Mutating a nanobody against a tea plant ubiquitin fusion degradation protein

The target, from Camellia sinensis, has this sequence: MDNHDSYEQHYFCHHTDMPNLDNGDKIIMPLSSLDRLTSLKIDYPMLLETLNPKTGRVSHCGVLEFTAEEGNIYTPRWMMKNMGLEEGDVVLIKSASLPKGTYIKLQPHKKEFVELSNPKALLEAKLRNFSCLSTSDTIMLMHNNKKFYIDVVQTKPGFVISVIETDCEVDFAIPLDCTEPENQFDRRL

The starting nanobody, numbered sequentially rather than by an antibody scheme, is: QVQLQESGGGLVQAGGSLRLSCAASGNIFSINPAGWYRQAPGKEREFVAGIPKSREIEYADSVKGRFTISRDNAKNTVYLQMNSLKPEDTAVYYCAVMLRFRDDVGPRGFYWGQGTQVTVSS

Predicted starting complex, target first:
């Protein structure tokens, strides 16, 4: 196989109770997928596009490990919800090339997140478990046994970026549970 | 349910111009980030131009000064004006939209169109 085409394969999608899977955006794939990705010369970091064929929704992810039973992948529960995927649904996985991000704008759902003592430092620590961020996604961060949901309002460059080993500038929009006019200012153009 | 349809591709000589259009089946471009990606044979899909909800339009470095993205909310259409085309611009061009979550639970996520071929001959 001397064509450098992208990887493409269907899998049955599952969630799991594995604690660290839900803390990021990485999936568990079978060993055969590592063999095939390597034969296609797709090197680390391995970034992937996920497509739900029923809805047409697309997202992006990384890979945590290659230990899934053949024909199956395991995904974070928050990603399945965003994608409209249920246990056992078919998902299409493709290789992806994403630029390193330079900027993200995030909108926490609740003001409690921005009232933490150092929300940027917390975000940086938690984003080490993420490979990608996509504009319009909602991500979940666990801190002190609380779930914090955060919308990705904007990324640069483009709508989907790699966050692996990158120094992104981070801005926070006004939290969703506030009645601030920031959204009105964003619409002035 | 979200349908994006690109048009305006074709064959053009180097130095020429094309205008791509992306029409949506619903009023989605007025409030959602939208843009264009392209994929040349044997290459990964890459970002070309985007209109975020804010005023800050973004272009890939390779197209700055030559391409202009715009939006017509009344026609629910996003455009890509491509000037000074080069053979390196040859690709399938894809419209993209990033739907946002709403309180009444609407569709969310990244959606692609089917693509339109642009071929620039030397």
């Amino acid at each position: 196989m001397d064509n450098h085409d992208s990887y493409e394969q269907h899998y049955f999608c599952h969630h799991t109770d594995m604690p660290n899977l839900d803390n990021g955006d990485k999936i568990i794939m079978p060993l055969s997928s590592l063999d095939r990705l390597t034969s296609l010369k797709i090197d680390y970091p391995m970034l992937l596009e996920t497509l739900n064929p029923k809805t047409g929704r697309v997202s992006h992810c990384g890979v945590l490990e290659f230990t899934a039973e053949e024909g199956n992948i395991y995904t974070p529960r928050w990603m399945m919800k965003n994608m409209g995927l249920e246990e056992g649904d078919v998902v299409l996985i493709k290789s992806a090339s994403l630029p390193k991000g330079t900027y993200i704008k995030l909108q926490p759902h609740k003001k409690e997140f921005v009232e933490l003592s150092n929300p940027k430092a917390l975000l940086e620590a938690k984003l080490r478990n993420f490979s990608c961020l996509s504009t319009s996604d909602t991500i979940m961060l666990m801190h002190n046994n609380k779930k914090f949901y955060i919308d990705v309002v904007q990324t640069k460059p483009g709508f989907v970026i790699s966050v692996i080993e990158t120094d992104c500038e981070v801005d926070f929009a006004i939290p969703l549970d506030c009645t601030e006019p920031e959204n009105q200012f964003d619409r002035r153009l | 349910q979200v349908q994006l349809q690109e048009s305006g591709g074709g064959l053009v000589q180097a130095g020429g111009s094309l205008r791509l259009s992306c029409a949506a089946s619903g009023n989605i471009f007025s409030i959602n980030p939208a843009g264009w990606y392209r994929q040349a044979p044997g290459k990964e899909r890459e970002f070309v131009a985007g209109i975020p909800k804010s005023r800050e339009i973004e272009y890939a470095d390779s197209v700055k000064g030559r391409f202009t993205i715009s939006r017509d909310n009344a026609k629910n259409t996003v455009y890509l004006q491509m000037n000074s085309l080069k053979p390196e611009d040859t690709a399938v061009y894809y419209c993209a939209v990033m739907l946002r979550f709403r309180d009444d639970v609407g569709p969310r996520g990244f959606y692609w169109g089917q693509g339109t071929q642009v071929t620039v001959s030397s």

The site centres on the target's Phe159 loop and neighbouring strands. Initially, the nanobody's Pro33, Tyr37 and Met98 gather around Phe159, its CDR2 glutamates meet target Lys156, and its CDR3 runs along target Gly56 to Val58. All structures and binding effects here are computed and would need experimental confirmation. Each design mutates the parent sequence, meaning the best so far.

The first design combines I51V, P52V and E58I in CDR2, and predicted binding weakens greatly. No reliable pose emerges. Nanobody Glu58 lies against target Lys156 and Pro157 in the parent and hydrogen-bonds to the Gly158 backbone. An isoleucine side chain cannot make that bond, a plausible cost, though the other mutations may contribute.

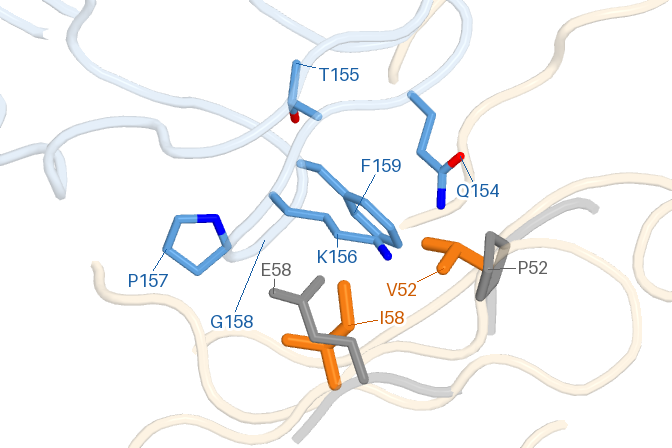
E58I and P52V near target Gln154 to Phe159, with old side chains gray, new ones orange and target residues blue. Dashes in these pictures mark polar contacts in a single prediction; the text goes by what most predictions agree on, which may be fewer bonds.

With P33A in CDR1 and V105P in CDR3, the interface is likely much better than the parent's, and both carry forward. Alanine only grazes target Thr135 and Phe159, where proline sat snugly, and position 105 makes no lasting contact either way. The pose shifts, so the benefit may lie in loop shape; the contacts alone don't explain it.

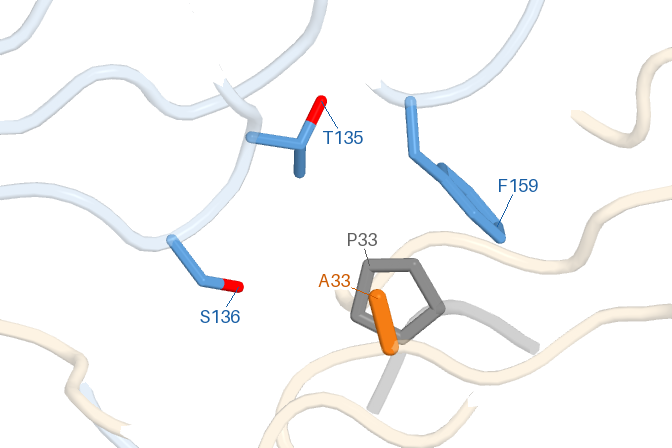
P33A beside target Thr135, Ser136 and Phe159.

The I51N, R100P design performs worse than the parent in the prediction. Nanobody position 51 gives up a glancing contact with target Phe159, while position 100 has no steady partner before or after. The nanobody moves and its Glu56 loses a salt bridge to target Lys156. Proline may constrain CDR3 unhelpfully.

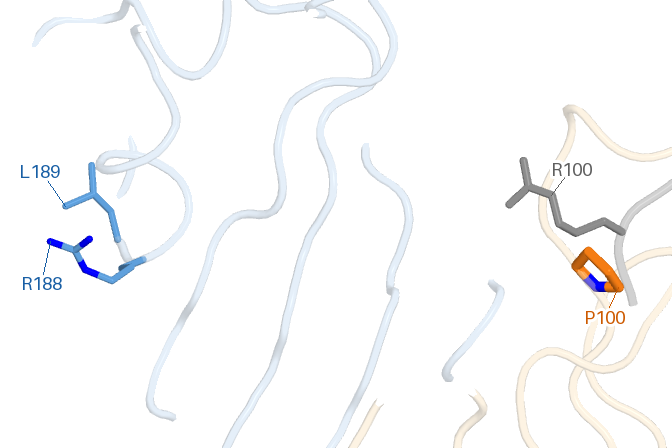
R100P with target Arg188 and Leu189.

A design carrying K53G and Y111D is expected to associate far less readily, and has no dependable pose. Nanobody Lys53 has no regular contact to lose, but Tyr111 covers target Gly56 and Arg57 and hydrogen-bonds to the latter. Aspartate might seem a natural partner for arginine, yet it lacks the broad ring that probably matters here.

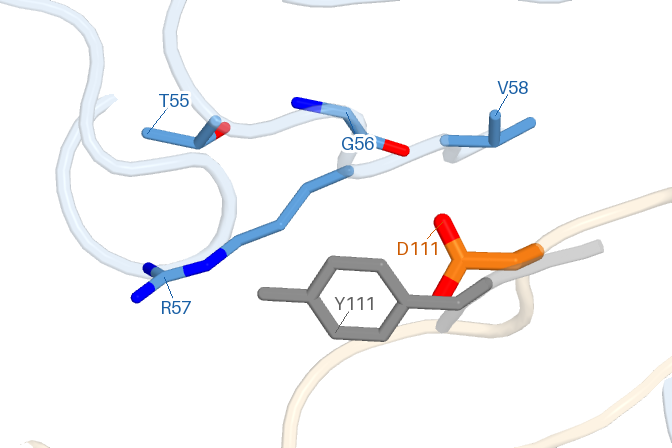
Y111D beside target Thr55 to Val58.

Together, F29L, A33H and E56Q weaken predicted binding. Nanobody position 29 stays out of contact, and His33 reaches target Thr135 and Phe159 and hydrogen-bonds to Ser136. However, neutral Gln56 drops the salt bridge to target Lys156, and the shifted nanobody loses its Trp112 bond to target Glu49. The histidine's extra contacts apparently don't compensate.

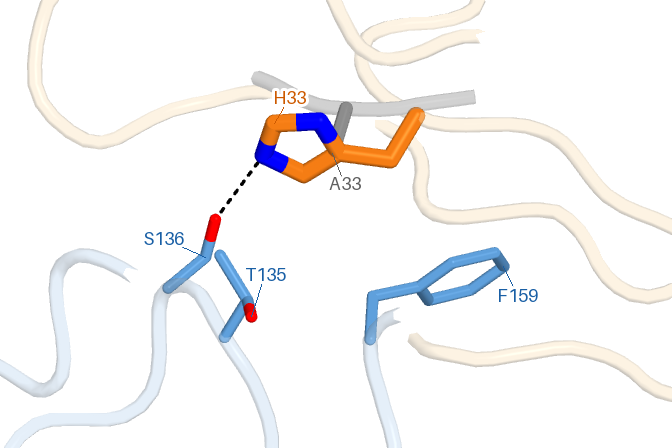
A33H beside target Thr135, Ser136 and Phe159.

For P107I with R108K, the interface is likely better, and this becomes the parent sequence. Within CDR3, Pro107 rested on target Ser136 and Asp151, whereas Ile107 lies against Lys81 and Asn82 in a helix. Arg108 merely brushed the target, but Lys108 forms a salt bridge with its Asp137. Either gain could be responsible, and the design advances despite losing the bridge to target Lys156.

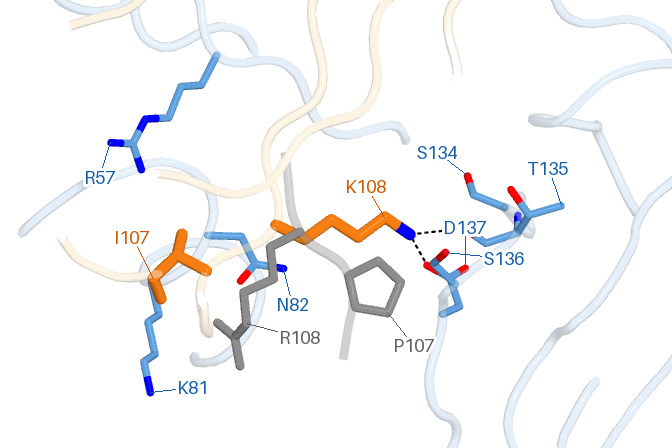
R108K and P107I near target Lys81, Asn82, Ser136 and Asp137.

The A34T, R55G, F110L design is modelled to perform far worse. Nanobody position 34 still skims target Phe159, and Gly55 gives up most of arginine's contact with target Gln154. In CDR3, Phe110 spans target Val58, His60 and Val160. Leucine keeps the backbone pairing and packing with Val58 but misses the other two, suggesting that it underfills this surface.

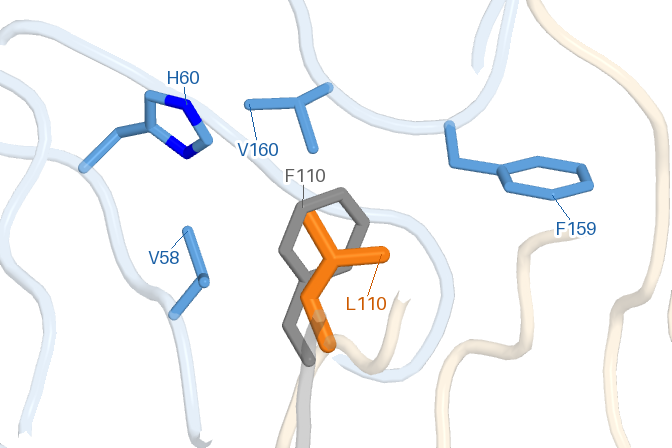
F110L beside target Val58, His60, Phe159 and Val160.

Pairing F101I with F110L gives a design expected to associate much less readily. Leu110 again lacks the contacts with target His60 and Val160, while Ile101 hardly reaches target Arg57, against which phenylalanine lay. Aromatic faces suit arginine's flat, charged group, so both lost rings may count. Nanobody Ile107 also leaves the target helix.

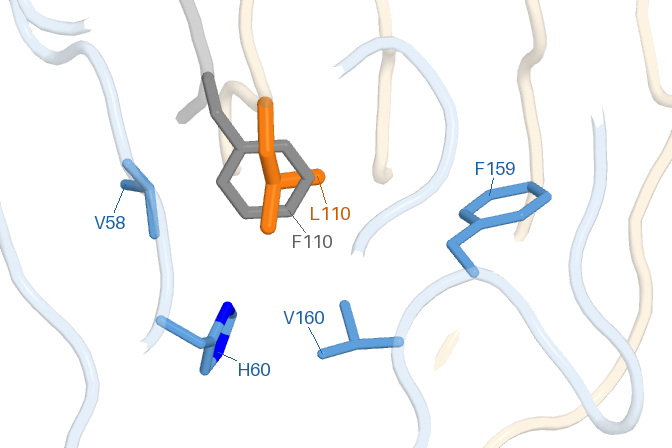
F110L with target Val58, His60, Phe159 and Val160.

Combining M98I and F110L sharply weakens predicted binding. In CDR3, Ile98 fits against target Thr135, Ser136 and Phe159 more closely than methionine did, but Leu110 retains only target Val58. The pose changes, taking nanobody Ile107 off the helix, and a restored salt bridge to target Lys156 does not rescue it.

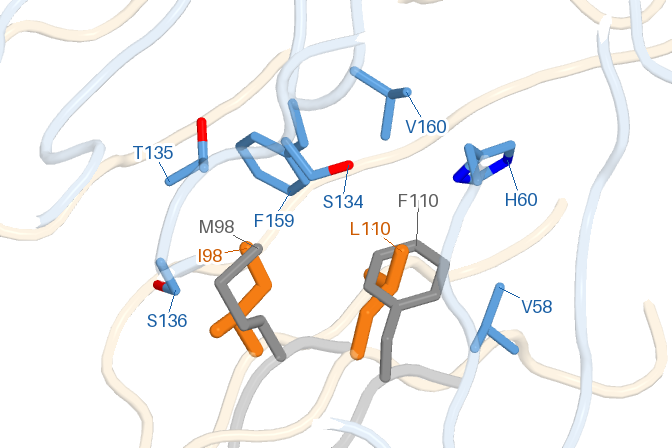
F110L and M98I near target Val58, His60, Thr135 and Phe159.

With A33P and M98F, the interface is likely far worse. The returning proline contacts target Thr135 as well as Phe159, and Phe98 replaces methionine's light touch with packing on target Phe159 and Val160. Nanobody Ala96 and Ile107 lose contacts as the pose adjusts. Two larger residues around one target ring may crowd it.

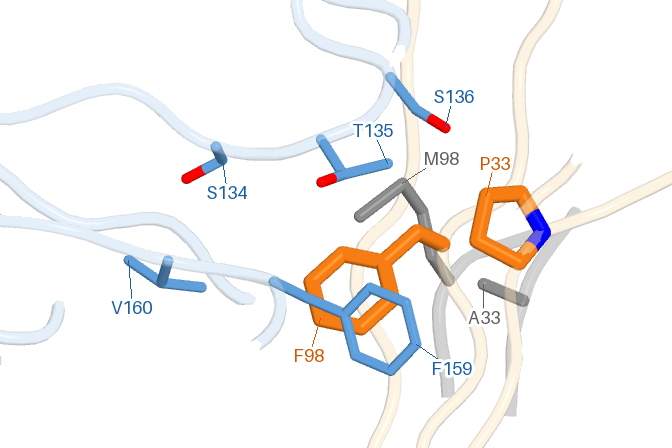
M98F and A33P near target Thr135, Ser136, Phe159 and Val160.

The A34L, F110L design also performs far worse in the model. Nanobody Leu34 gains no more purchase on target Phe159 than alanine had, and Tyr37 stops packing there. Leu110 once more misses target His60 and Val160, a recurring loss that makes it the likelier cause.

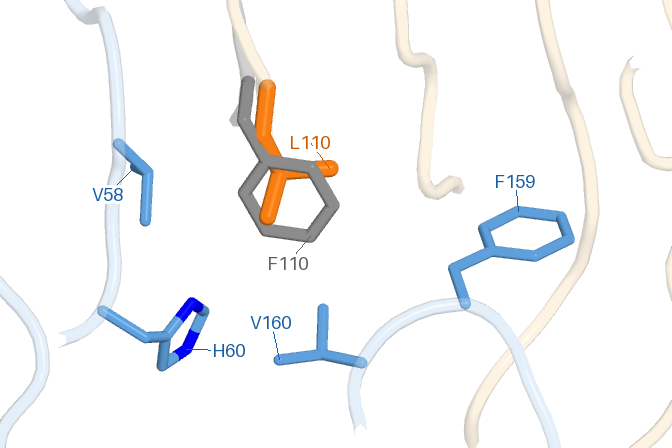
F110L against target Val58, His60, Phe159 and Val160.

A design with F101R, F110Y and Y111W is expected to associate far less readily, and no convincing pose is found. Nanobody Arg101 would put like charge beside target Arg57, Tyr110 adds a hydroxyl near the target's valines, and Trp111 enlarges the ring over target Gly56. Any could be responsible, but simply keeping aromatics at 110 and 111 is not enough.

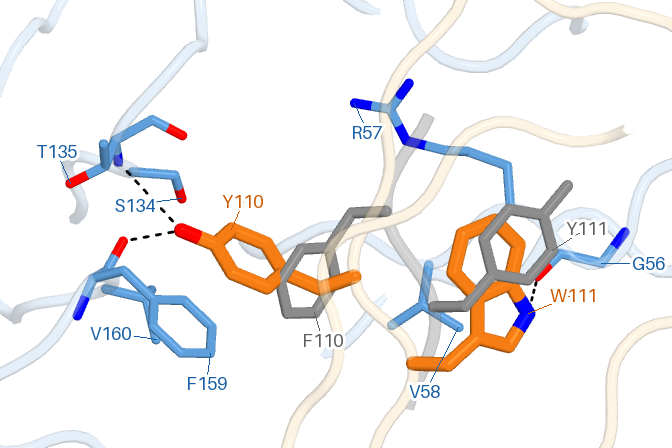
F110Y and Y111W near target Gly56, Arg57, Val58 and Val160.

F101V with F110I greatly weakens predicted binding, again without a trustworthy pose. The nanobody exchanges the rings that covered target Arg57, Val58, His60 and Val160 for short, branched side chains. Both remain hydrophobic, which suggests that shape and reach matter too.

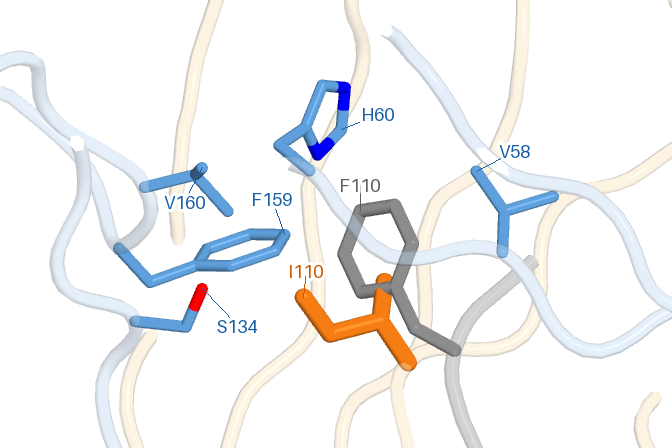
F110I beside target Val58, His60 and Val160.

For R55L, F110H and Y111L, the interface is likely much worse. Nanobody Leu55 leaves target Gln154, and Leu111 only skims the Gly56 and Arg57 surface that tyrosine covered. His110 adds a hydrogen bond to the target Val58 backbone but loses His60 and Val160. A smaller, polar ring seems a poor substitute on this largely nonpolar patch.

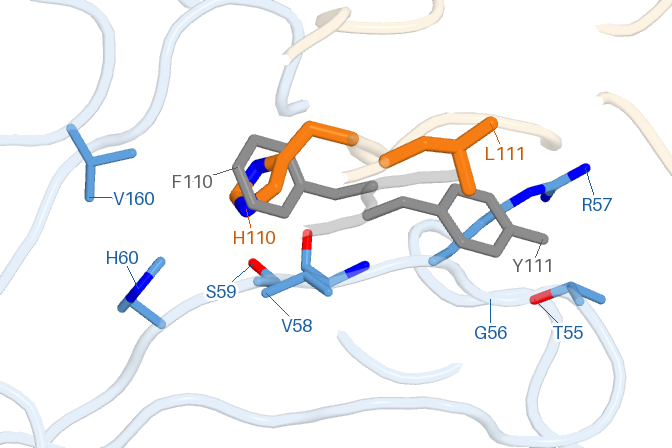
F110H and Y111L near target Gly56 to His60 and Val160.

The A34M, P52L, M98I design is predicted to perform better and becomes the parent sequence. Nanobody position 34 remains marginal, but Leu52 reaches target Gln154, which proline did not, and Ile98 settles onto target Thr135 and Phe159. Nanobody Asn32 and Arg100 also gain hydrogen bonds to target Ser136. The credit cannot be divided, though M98I evidently can belong to an improved design when Phe110 is retained.

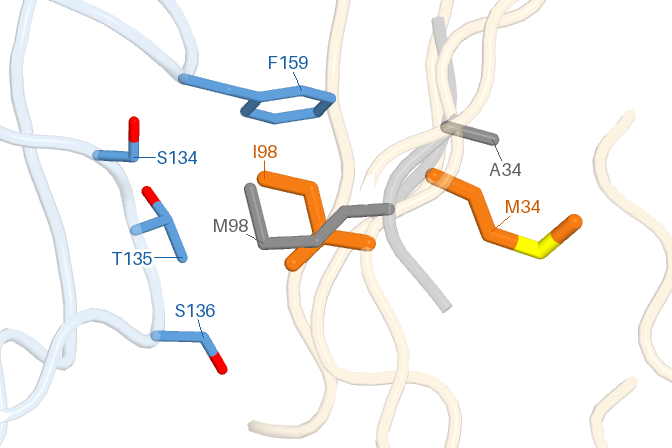
M98I and A34M near target Ser134, Thr135, Ser136 and Phe159.

With M34T, E56D and F110L, the nanobody is expected to associate much less readily. Its Thr34 still only brushes target Phe159, and the shorter Asp56 loses a faint contact with target Lys156. Leu110 forfeits target His60 and Val160 as before, and the shifted pose undoes some of the new contacts with target Ser136.

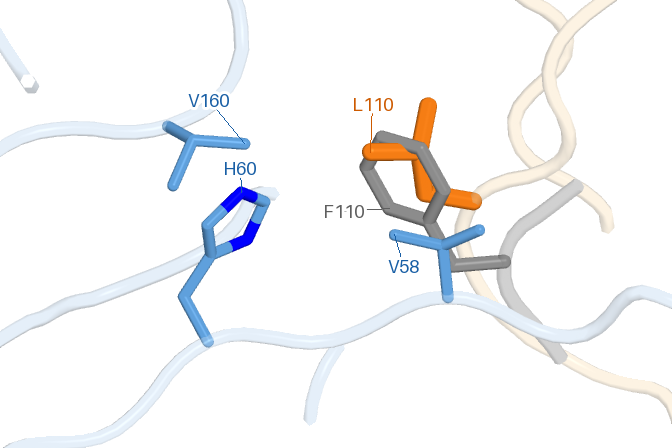
F110L beside target Val58, His60 and Val160.

The best design overall carries P33A, A34M, P52L, M98I, V105P, P107I and R108K. It has a confidently modelled interface and far better predicted binding than the start.

Its sequence is: QVQLQESGGGLVQAGGSLRLSCAASGNIFSINAMGWYRQAPGKEREFVAGILKSREIEYADSVKGRFTISRDNAKNTVYLQMNSLKPEDTAVYYCAVILRFRDDPGIKGFYWGQGTQVTVSS

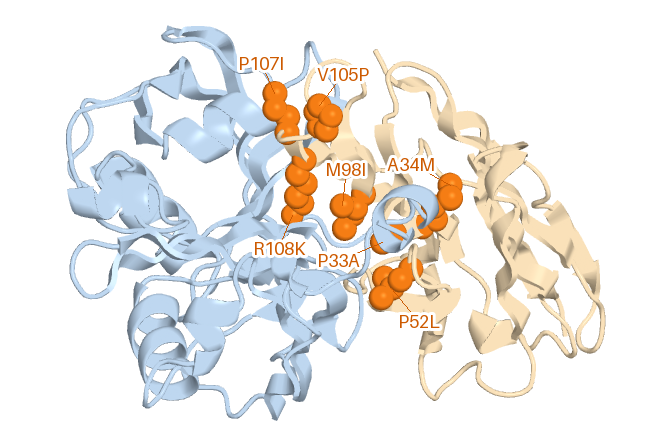
The final complex, with the target pale blue, the nanobody pale orange and side chains that differ from the start as orange spheres.

The predictions favor, most consistently, phenylalanine at nanobody position 110, pairing its backbone with target Val58 while its ring reaches His60 and Val160. Every design replacing it, whether with leucine, isoleucine, histidine or tyrosine, fares far worse, although none changes it alone. Next to it, they favor the nanobody's aromatic Phe101 and Tyr111 over target Arg57 and Gly56.

Around target Phe159, the preferred combination is a small nanobody residue at 33 and a compact hydrophobe, isoleucine, at 98, with Tyr37 and Glu58 hydrogen-bonding to the target loop's backbone. At the edges, the best design sets Leu52 against target Gln154, Ile107 against the Lys81 helix, and a positive Lys108 beside target Asp137, while the salt bridge to target Lys156 appears dispensable. The models argue against replacing the CDR3 rings at 101, 110 and 111, enlarging positions 33 and 98 together, or assuming that an extra hydrogen bond repays lost packing.